# Tracing mutations in a minibinder against an ASCH domain-containing protein

The target was an ASCH domain-containing protein from Streptosporangiaceae.

Target sequence: MRMLTVRQPWAALIVAGIKDVENRPWTTRYRGGLLIHAGRKTDAEGFELMEQLGVALEGPLLHGVILGSVNLTDIRRDSPSPWARLGENHWLLADAQPAVRPMTAIGALGLRPAPAGWEQAFAA

Starting binder sequence: RLSELFDRLDRIYREENGGEPFDGDEFLDAMNYLGVEDYDDDDEELMERLERDFKEYLRRERRRR

Predicted structure:
């Protein structure tokens, strides 16, 4: 299990199962579970694309916390997803699971090992 | 911009390692080691600090080999 930091509202869209692609200028050989950590900053492009696509999020946008998890299944440059940005690597995300209890974590640009105790965010 | 950060650090890598580009996993490992959290700041001061720290990281990695 690894952790990926994503700006809002992109992080919430991913955990809700709405956004199935994360765009990055780099690749990784890692495949498998990703904790989605909401970074400190907000990306206005996210709200603009939500409006364009007619999608909405419920509840407040949280920051500095693990929001949920996904499965990183592949990385491609040719995803037809409306969330895919031309010219970037498309990290294909599946099996979105919201955390039951969002957990505070320190973000990073890198792909970190999941912090100790991360399972508690998903425990009923 | 993430692509700008990546390009700047890739150039430094090439200068330190005989022109070879580094791959995405090496980039991610470096970012983890340096503890880069707030890539969201396009602050030139932050970028210059990251470049200095990245050079030191690469020199340390060479000594460990």

All structures and effects on binding described here were computed, and none was tested by experiment.

## 1. E37D

E37D left predicted binding about the same, and the starting design remained the baseline. In a binder loop, E37 had rested against target I106 and G107, whereas the shorter aspartate only grazed G107, A108 and L109. That packing apparently mattered little here, at least with the charge preserved.

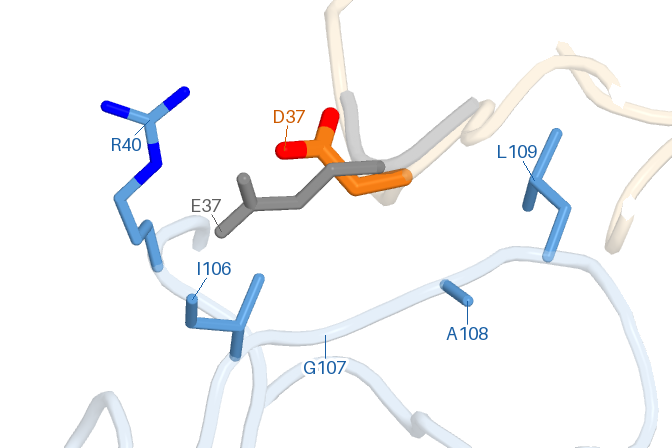
E37D beside target R40 and I106 to L109, with the old side chain in gray, the new one in orange and target residues in blue. Dashes in these pictures mark polar contacts in a single prediction; the discussion ignores those that don't recur across predictions.

## 2. D38N/D40I

With D38N/D40I, predicted binding was far weaker, and the pair was dropped. Binder D40 had lain against target K41, which binder D38 brushed, but the candidate could not be placed reliably. Removing negative charge near a lysine may have been costly, though neither loop mutation was tried alone.

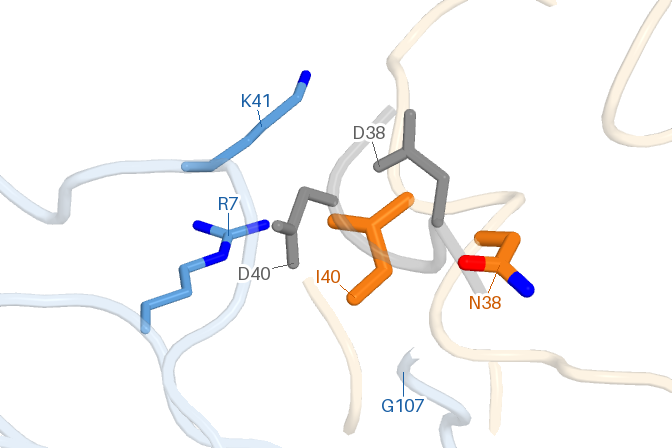
D38N/D40I laid onto the baseline pose, near target R7, K41 and G107.

## 3. N32I/D41Y

N32I/D41Y was expected to help and became the baseline. In the binder's second helix, N32 had touched target G110 and R112 and hydrogen-bonded to the L111 backbone. Isoleucine, being nonpolar, exchanged that bond for packing against L111. Binder position 41 had no steady contact before or after. Nearby, binder D38 gained a salt bridge to target R7, while binder Y39 left target L109. This candidate alone could not show which mutation helped.

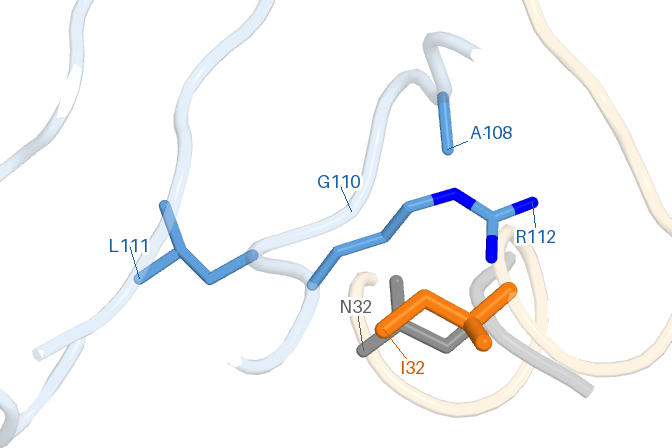
N32I with target A108, G110, L111 and R112.

## 4. L2E/E48R

Predicted binding weakened sharply with L2E/E48R, so the baseline stood. L2, in the binder's first helix, had nestled against target R24, P25, W26 and L109, while E48, in its third helix, had no lasting contact. The candidate had no dependable pose. Putting a charge into a largely nonpolar contact was a plausible cause, although E48R could have contributed.

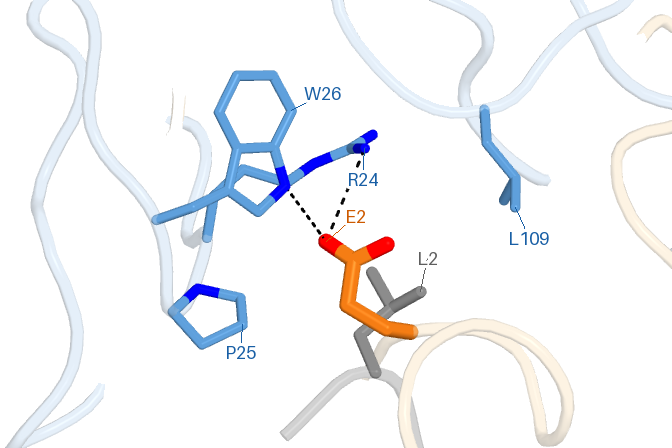
L2E near target R24, P25, W26 and L109.

## 5. R1M/S3F/L5F/E37I

R1M/S3F/L5F/E37I was expected to hurt greatly and was discarded. Binder R1 had sat near the similarly charged target R85, and binder S3 and L5 had skimmed target P25 and L109, respectively. Binder E37 had touched target G107 and formed a salt bridge with target R40, which isoleucine could not make. With the candidate's placement uncertain, losing that bridge and crowding by the phenylalanines both remained possible explanations.

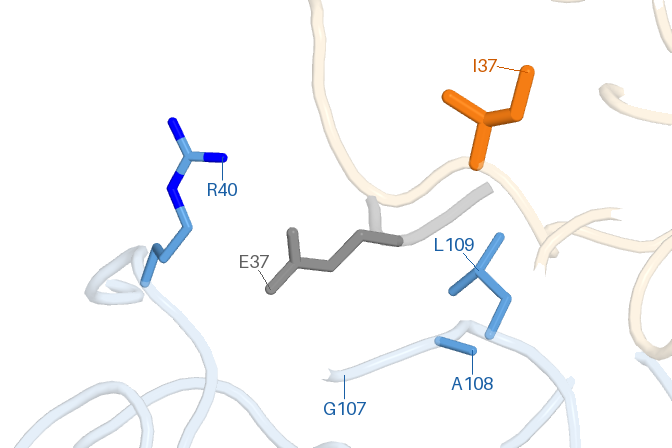
E37I superimposed on the baseline pose, beside target R40 and G107 to L109.

## 6. G35E

G35E strengthened predicted binding and was carried forward. Neither residue at this binder loop position contacted the target steadily. However, binder D38 gained packing and a backbone hydrogen bond with target R7, and binder Y39 gained a hydrogen bond to target R40. Replacing a flexible glycine may have settled the loop, or the added negative charge may have suited this basic region.

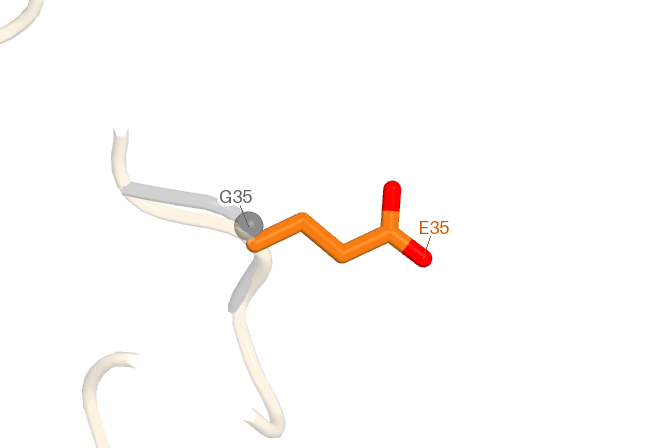
G35E, with no target residue close enough to be drawn.

## 7. L28H/E37L

For L28H/E37L, predicted binding was much weaker, and neither mutation was kept. L28, in the binder's second helix, had fitted against target W26, G110 and L111, while binder E37 had only light contact with target R40 and I106 to L109. No convincing pose emerged. The more polar histidine may have suited the nonpolar patch poorly, but its effect was entangled with that of E37L.

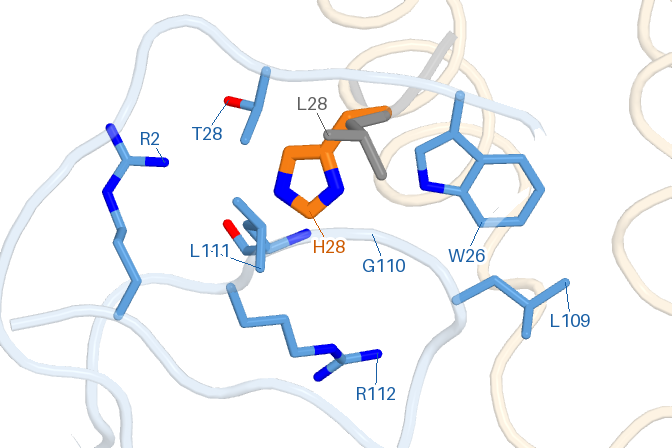
L28H laid onto the baseline pose, among target residues including W26, G110 and L111.

## 8. I32N

The reversion I32N was expected to hurt, so isoleucine stayed. Asparagine recovered its hydrogen bond to the target L111 backbone but lost the packing against that residue. Binder D38 shifted from target R7 to K41, binder D40 formed a salt bridge with that lysine, and binder L2 lost contact with target L109. In this background, isoleucine's packing and the accompanying loop arrangement seemed worth more than the hydrogen bond.

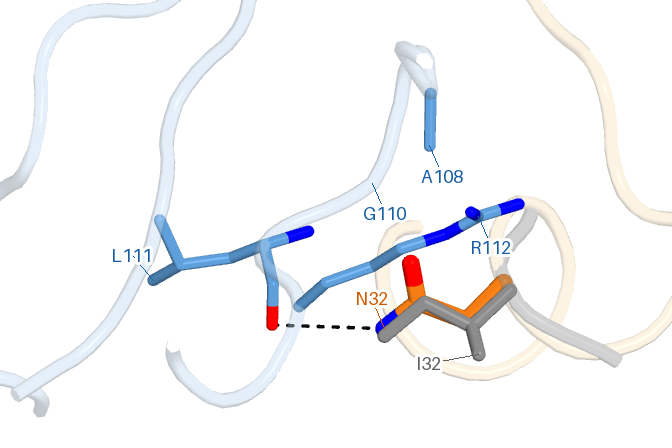
I32N beside target A108, G110, L111 and R112.

## 9. G24T/I32L/E37D/Y41D

G24T/I32L/E37D/Y41D made predicted binding far weaker and was set aside. Binder G24 and E37 had made only glancing contacts, while binder I32 had lain along target G110 to R112. By this stage, binder Y41 hydrogen-bonded to target R7 and leaned on L109. Losing its ring, restricting the backbone at position 24 or reshaping position 32 could each have mattered, and there was no trustworthy pose to distinguish them.

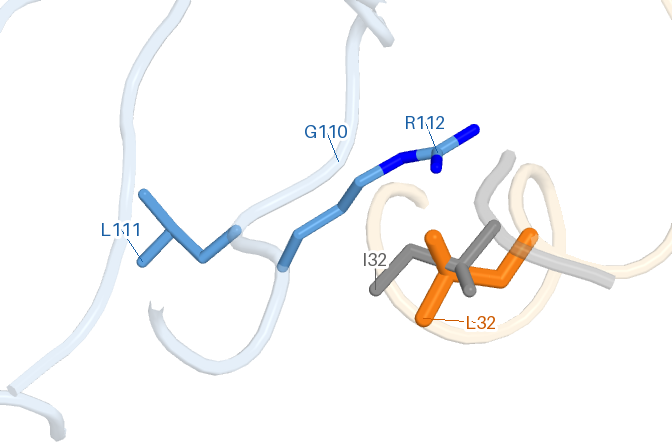
I32L overlaid on the baseline pose, with target G110, L111 and R112.

## 10. D7A/F22L/I32N/E61K

Predicted binding was stronger with D7A/F22L/I32N/E61K, which became the baseline. Binder positions 7, 22 and 61 had no steady target contact before or after. N32 regained the hydrogen bond to the target L111 backbone and kept only the R112 part of isoleucine's packing. Binder D38 left target R7 for T5 and the R40 backbone, binder E37 settled against target I106, and binder L2 lost target L109.

Because I32N alone had been unfavorable on the same baseline, the other mutations presumably outweighed or altered its effect, perhaps through the binder's fold. The contacts did not show how.

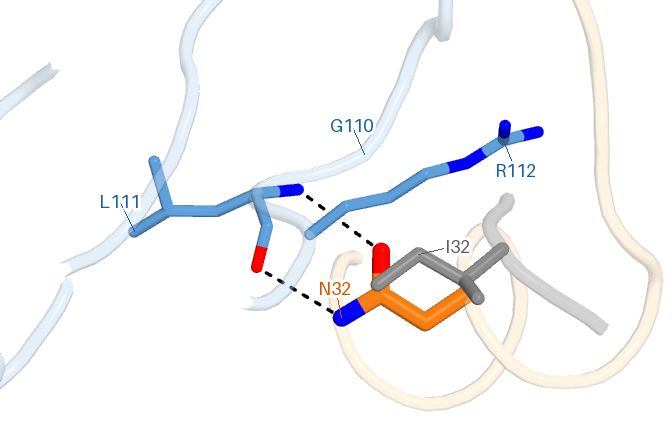
I32N next to target G110, L111 and R112.

## 11. Y39V

Y39V was expected to hurt and was not retained. The binder's tyrosine had lain against target R40, whereas valine scarcely reached target K41 and L109. Binder E37 also lost its salt bridge to target R40, and binder D38 and N32 lost packing with target T5 and R112, respectively. The large ring may have helped hold the loop in place.

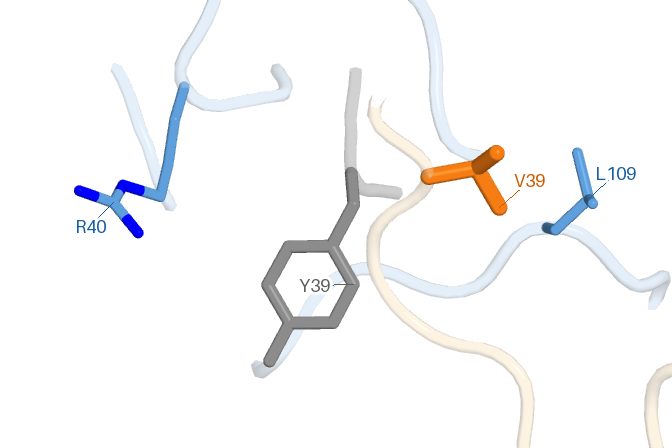
Y39V with target R40 and L109.

## 12. L28H/D29E/E37L/Y39F

The candidate L28H/D29E/E37L/Y39F had far weaker predicted binding, leaving the baseline unchanged. Binder H28 kept leucine's packing partners and added hydrogen bonds to target W26 and the L111 backbone, while binder position 29 still had no steady contact. In the binder loop, L37 met target A108 and F39 grazed target L109, both giving up R40, and D38 lost its hydrogen bond to that arginine's backbone. This retreat from R40 probably contributed.

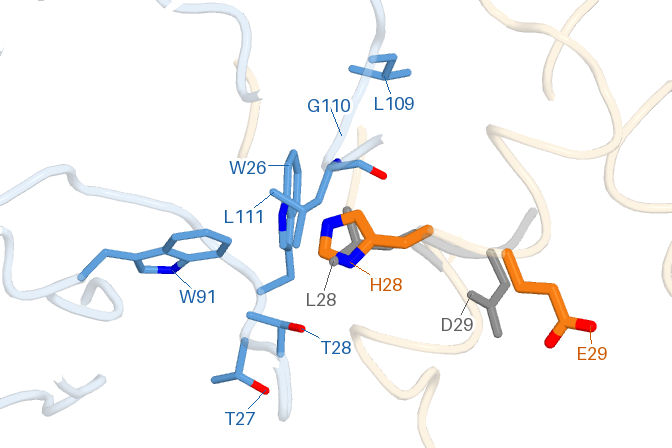
L28H and D29E near target residues including W26, T28 and L111.

## 13. L28H/L46E

L28H/L46E was expected to hurt considerably and was rejected. Binder H28 still sat against target W26, G110 and L111, adding a hydrogen bond to the L111 backbone. Position 46, in the binder's third helix, had no steady target contact in either form. Binder Y41 and D42 gained contacts with target R7, and binder D38 left target G107. These changes did not explain so large a loss.

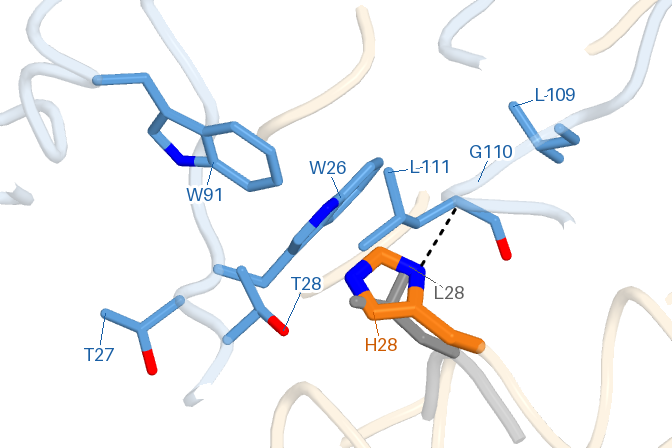
L28H among target residues including W26, G110 and L111.

## 14. L28H

On its own, L28H weakened predicted binding, so leucine remained. Histidine preserved the packing against target W26, G110 and L111 and hydrogen-bonded to W26 and the L111 backbone, while binder N32 gained a hydrogen bond to target R112. Burying a polar ring means stripping away its water, a cost the new bonds may not have repaid.

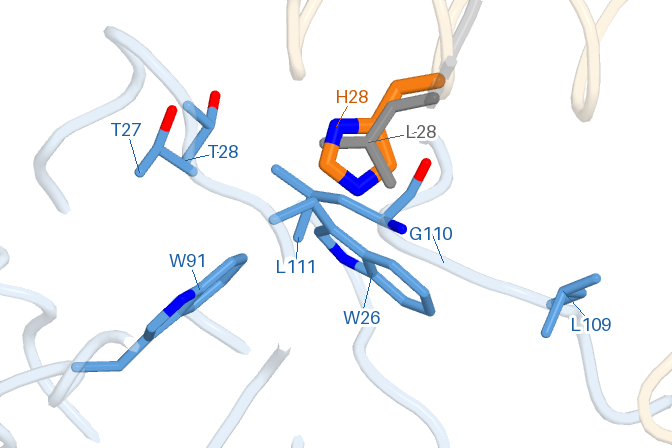
L28H with surrounding target residues, including W26, W91 and L111.

## 15. L46E

L46E alone was also expected to hurt and was dropped. Neither side chain engaged the target steadily, yet binder E37 and D38 lost their salt bridges to target R40, and D38 paired with target R7 instead. The leucine may have supported the binder's fold and thereby positioned the loop. Both halves of L28H/L46E were thus unfavorable separately, consistent with their larger combined loss.

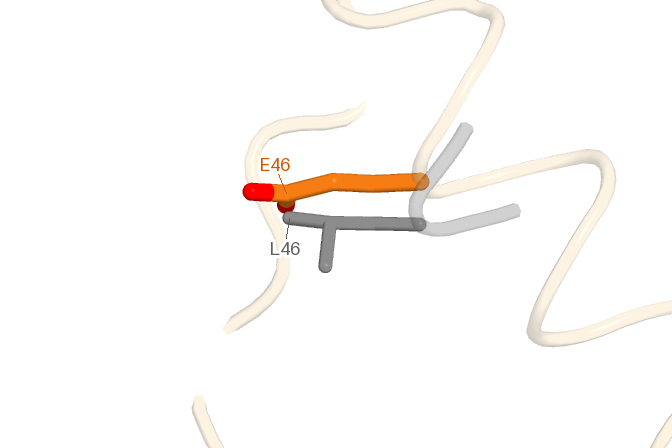
L46E, with no target residue near enough to appear.

## 16. F6L

Predicted binding became far weaker with F6L, and the baseline held. F6, in the binder's first helix, had pressed against target P25 and W26, and the leucine candidate could not be positioned with confidence. Since leucine is also hydrophobic, the result suggested that this site needed the size or flat aromatic face of phenylalanine.

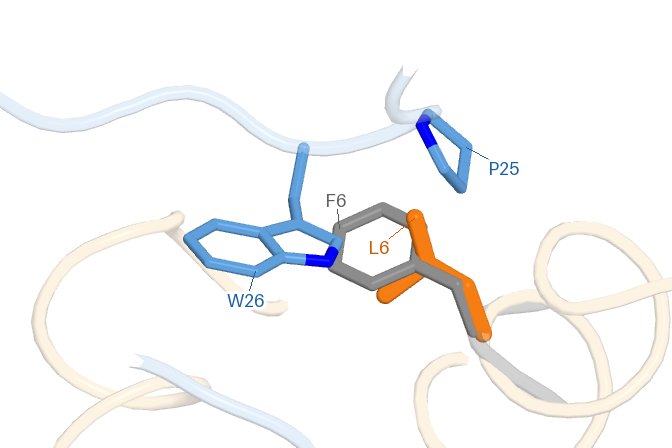
F6L beside target P25 and W26.

## The resulting design

The best design was candidate 10: RLSELFARLDRIYREENGGEPLDGDEFLDAMNYLEVEDYDYDDEELMERLERDFKEYLRRKRRRR

It carried D7A/F22L/G35E/D41Y/E61K, with position 32 back at asparagine. Its predicted binding was far stronger than that of the starting design, and its interface was modeled with confidence.

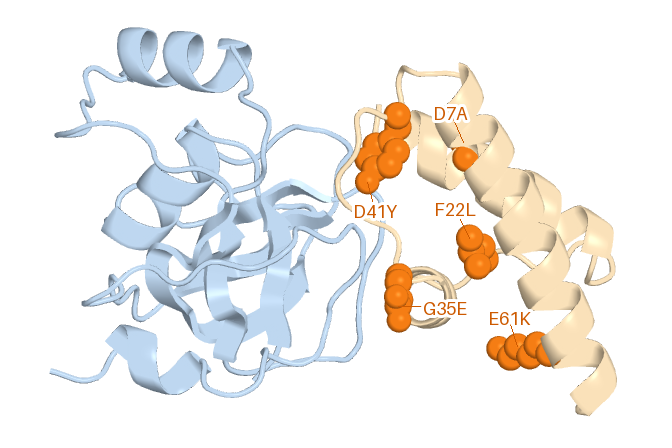
The whole final complex, with the target in pale blue, the binder in pale orange and side chains that differ from the start as orange spheres.

## What this target wanted from a binder

The predictions favored nonpolar cover over target P25, W26 and L109 to L111, supplied by binder L2, L5, F6, F27, L28, M31, V36 and Y41. Single mutations most directly supported an aromatic ring at binder position 6 and leucine at 28. Position 32 could use asparagine's hydrogen bond or isoleucine's packing, though isoleucine did better in the only isolated comparison. Binder D23 and D25 formed salt bridges with target R29, and binder V36 paired backbones with target L109, but these positions were never varied.

Around target R40, the predictions favored an acidic binder loop with E37 and D38, tyrosine at 39 and glutamate rather than glycine at 35. They argued against shrinking binder F6 or Y39, putting histidine at 28 despite its extra hydrogen bonds, and making L46 acidic even though it had no steady target contact. Removing the loop's acids at 37, 38 or 40 also looked risky, although that evidence came only from combined mutations.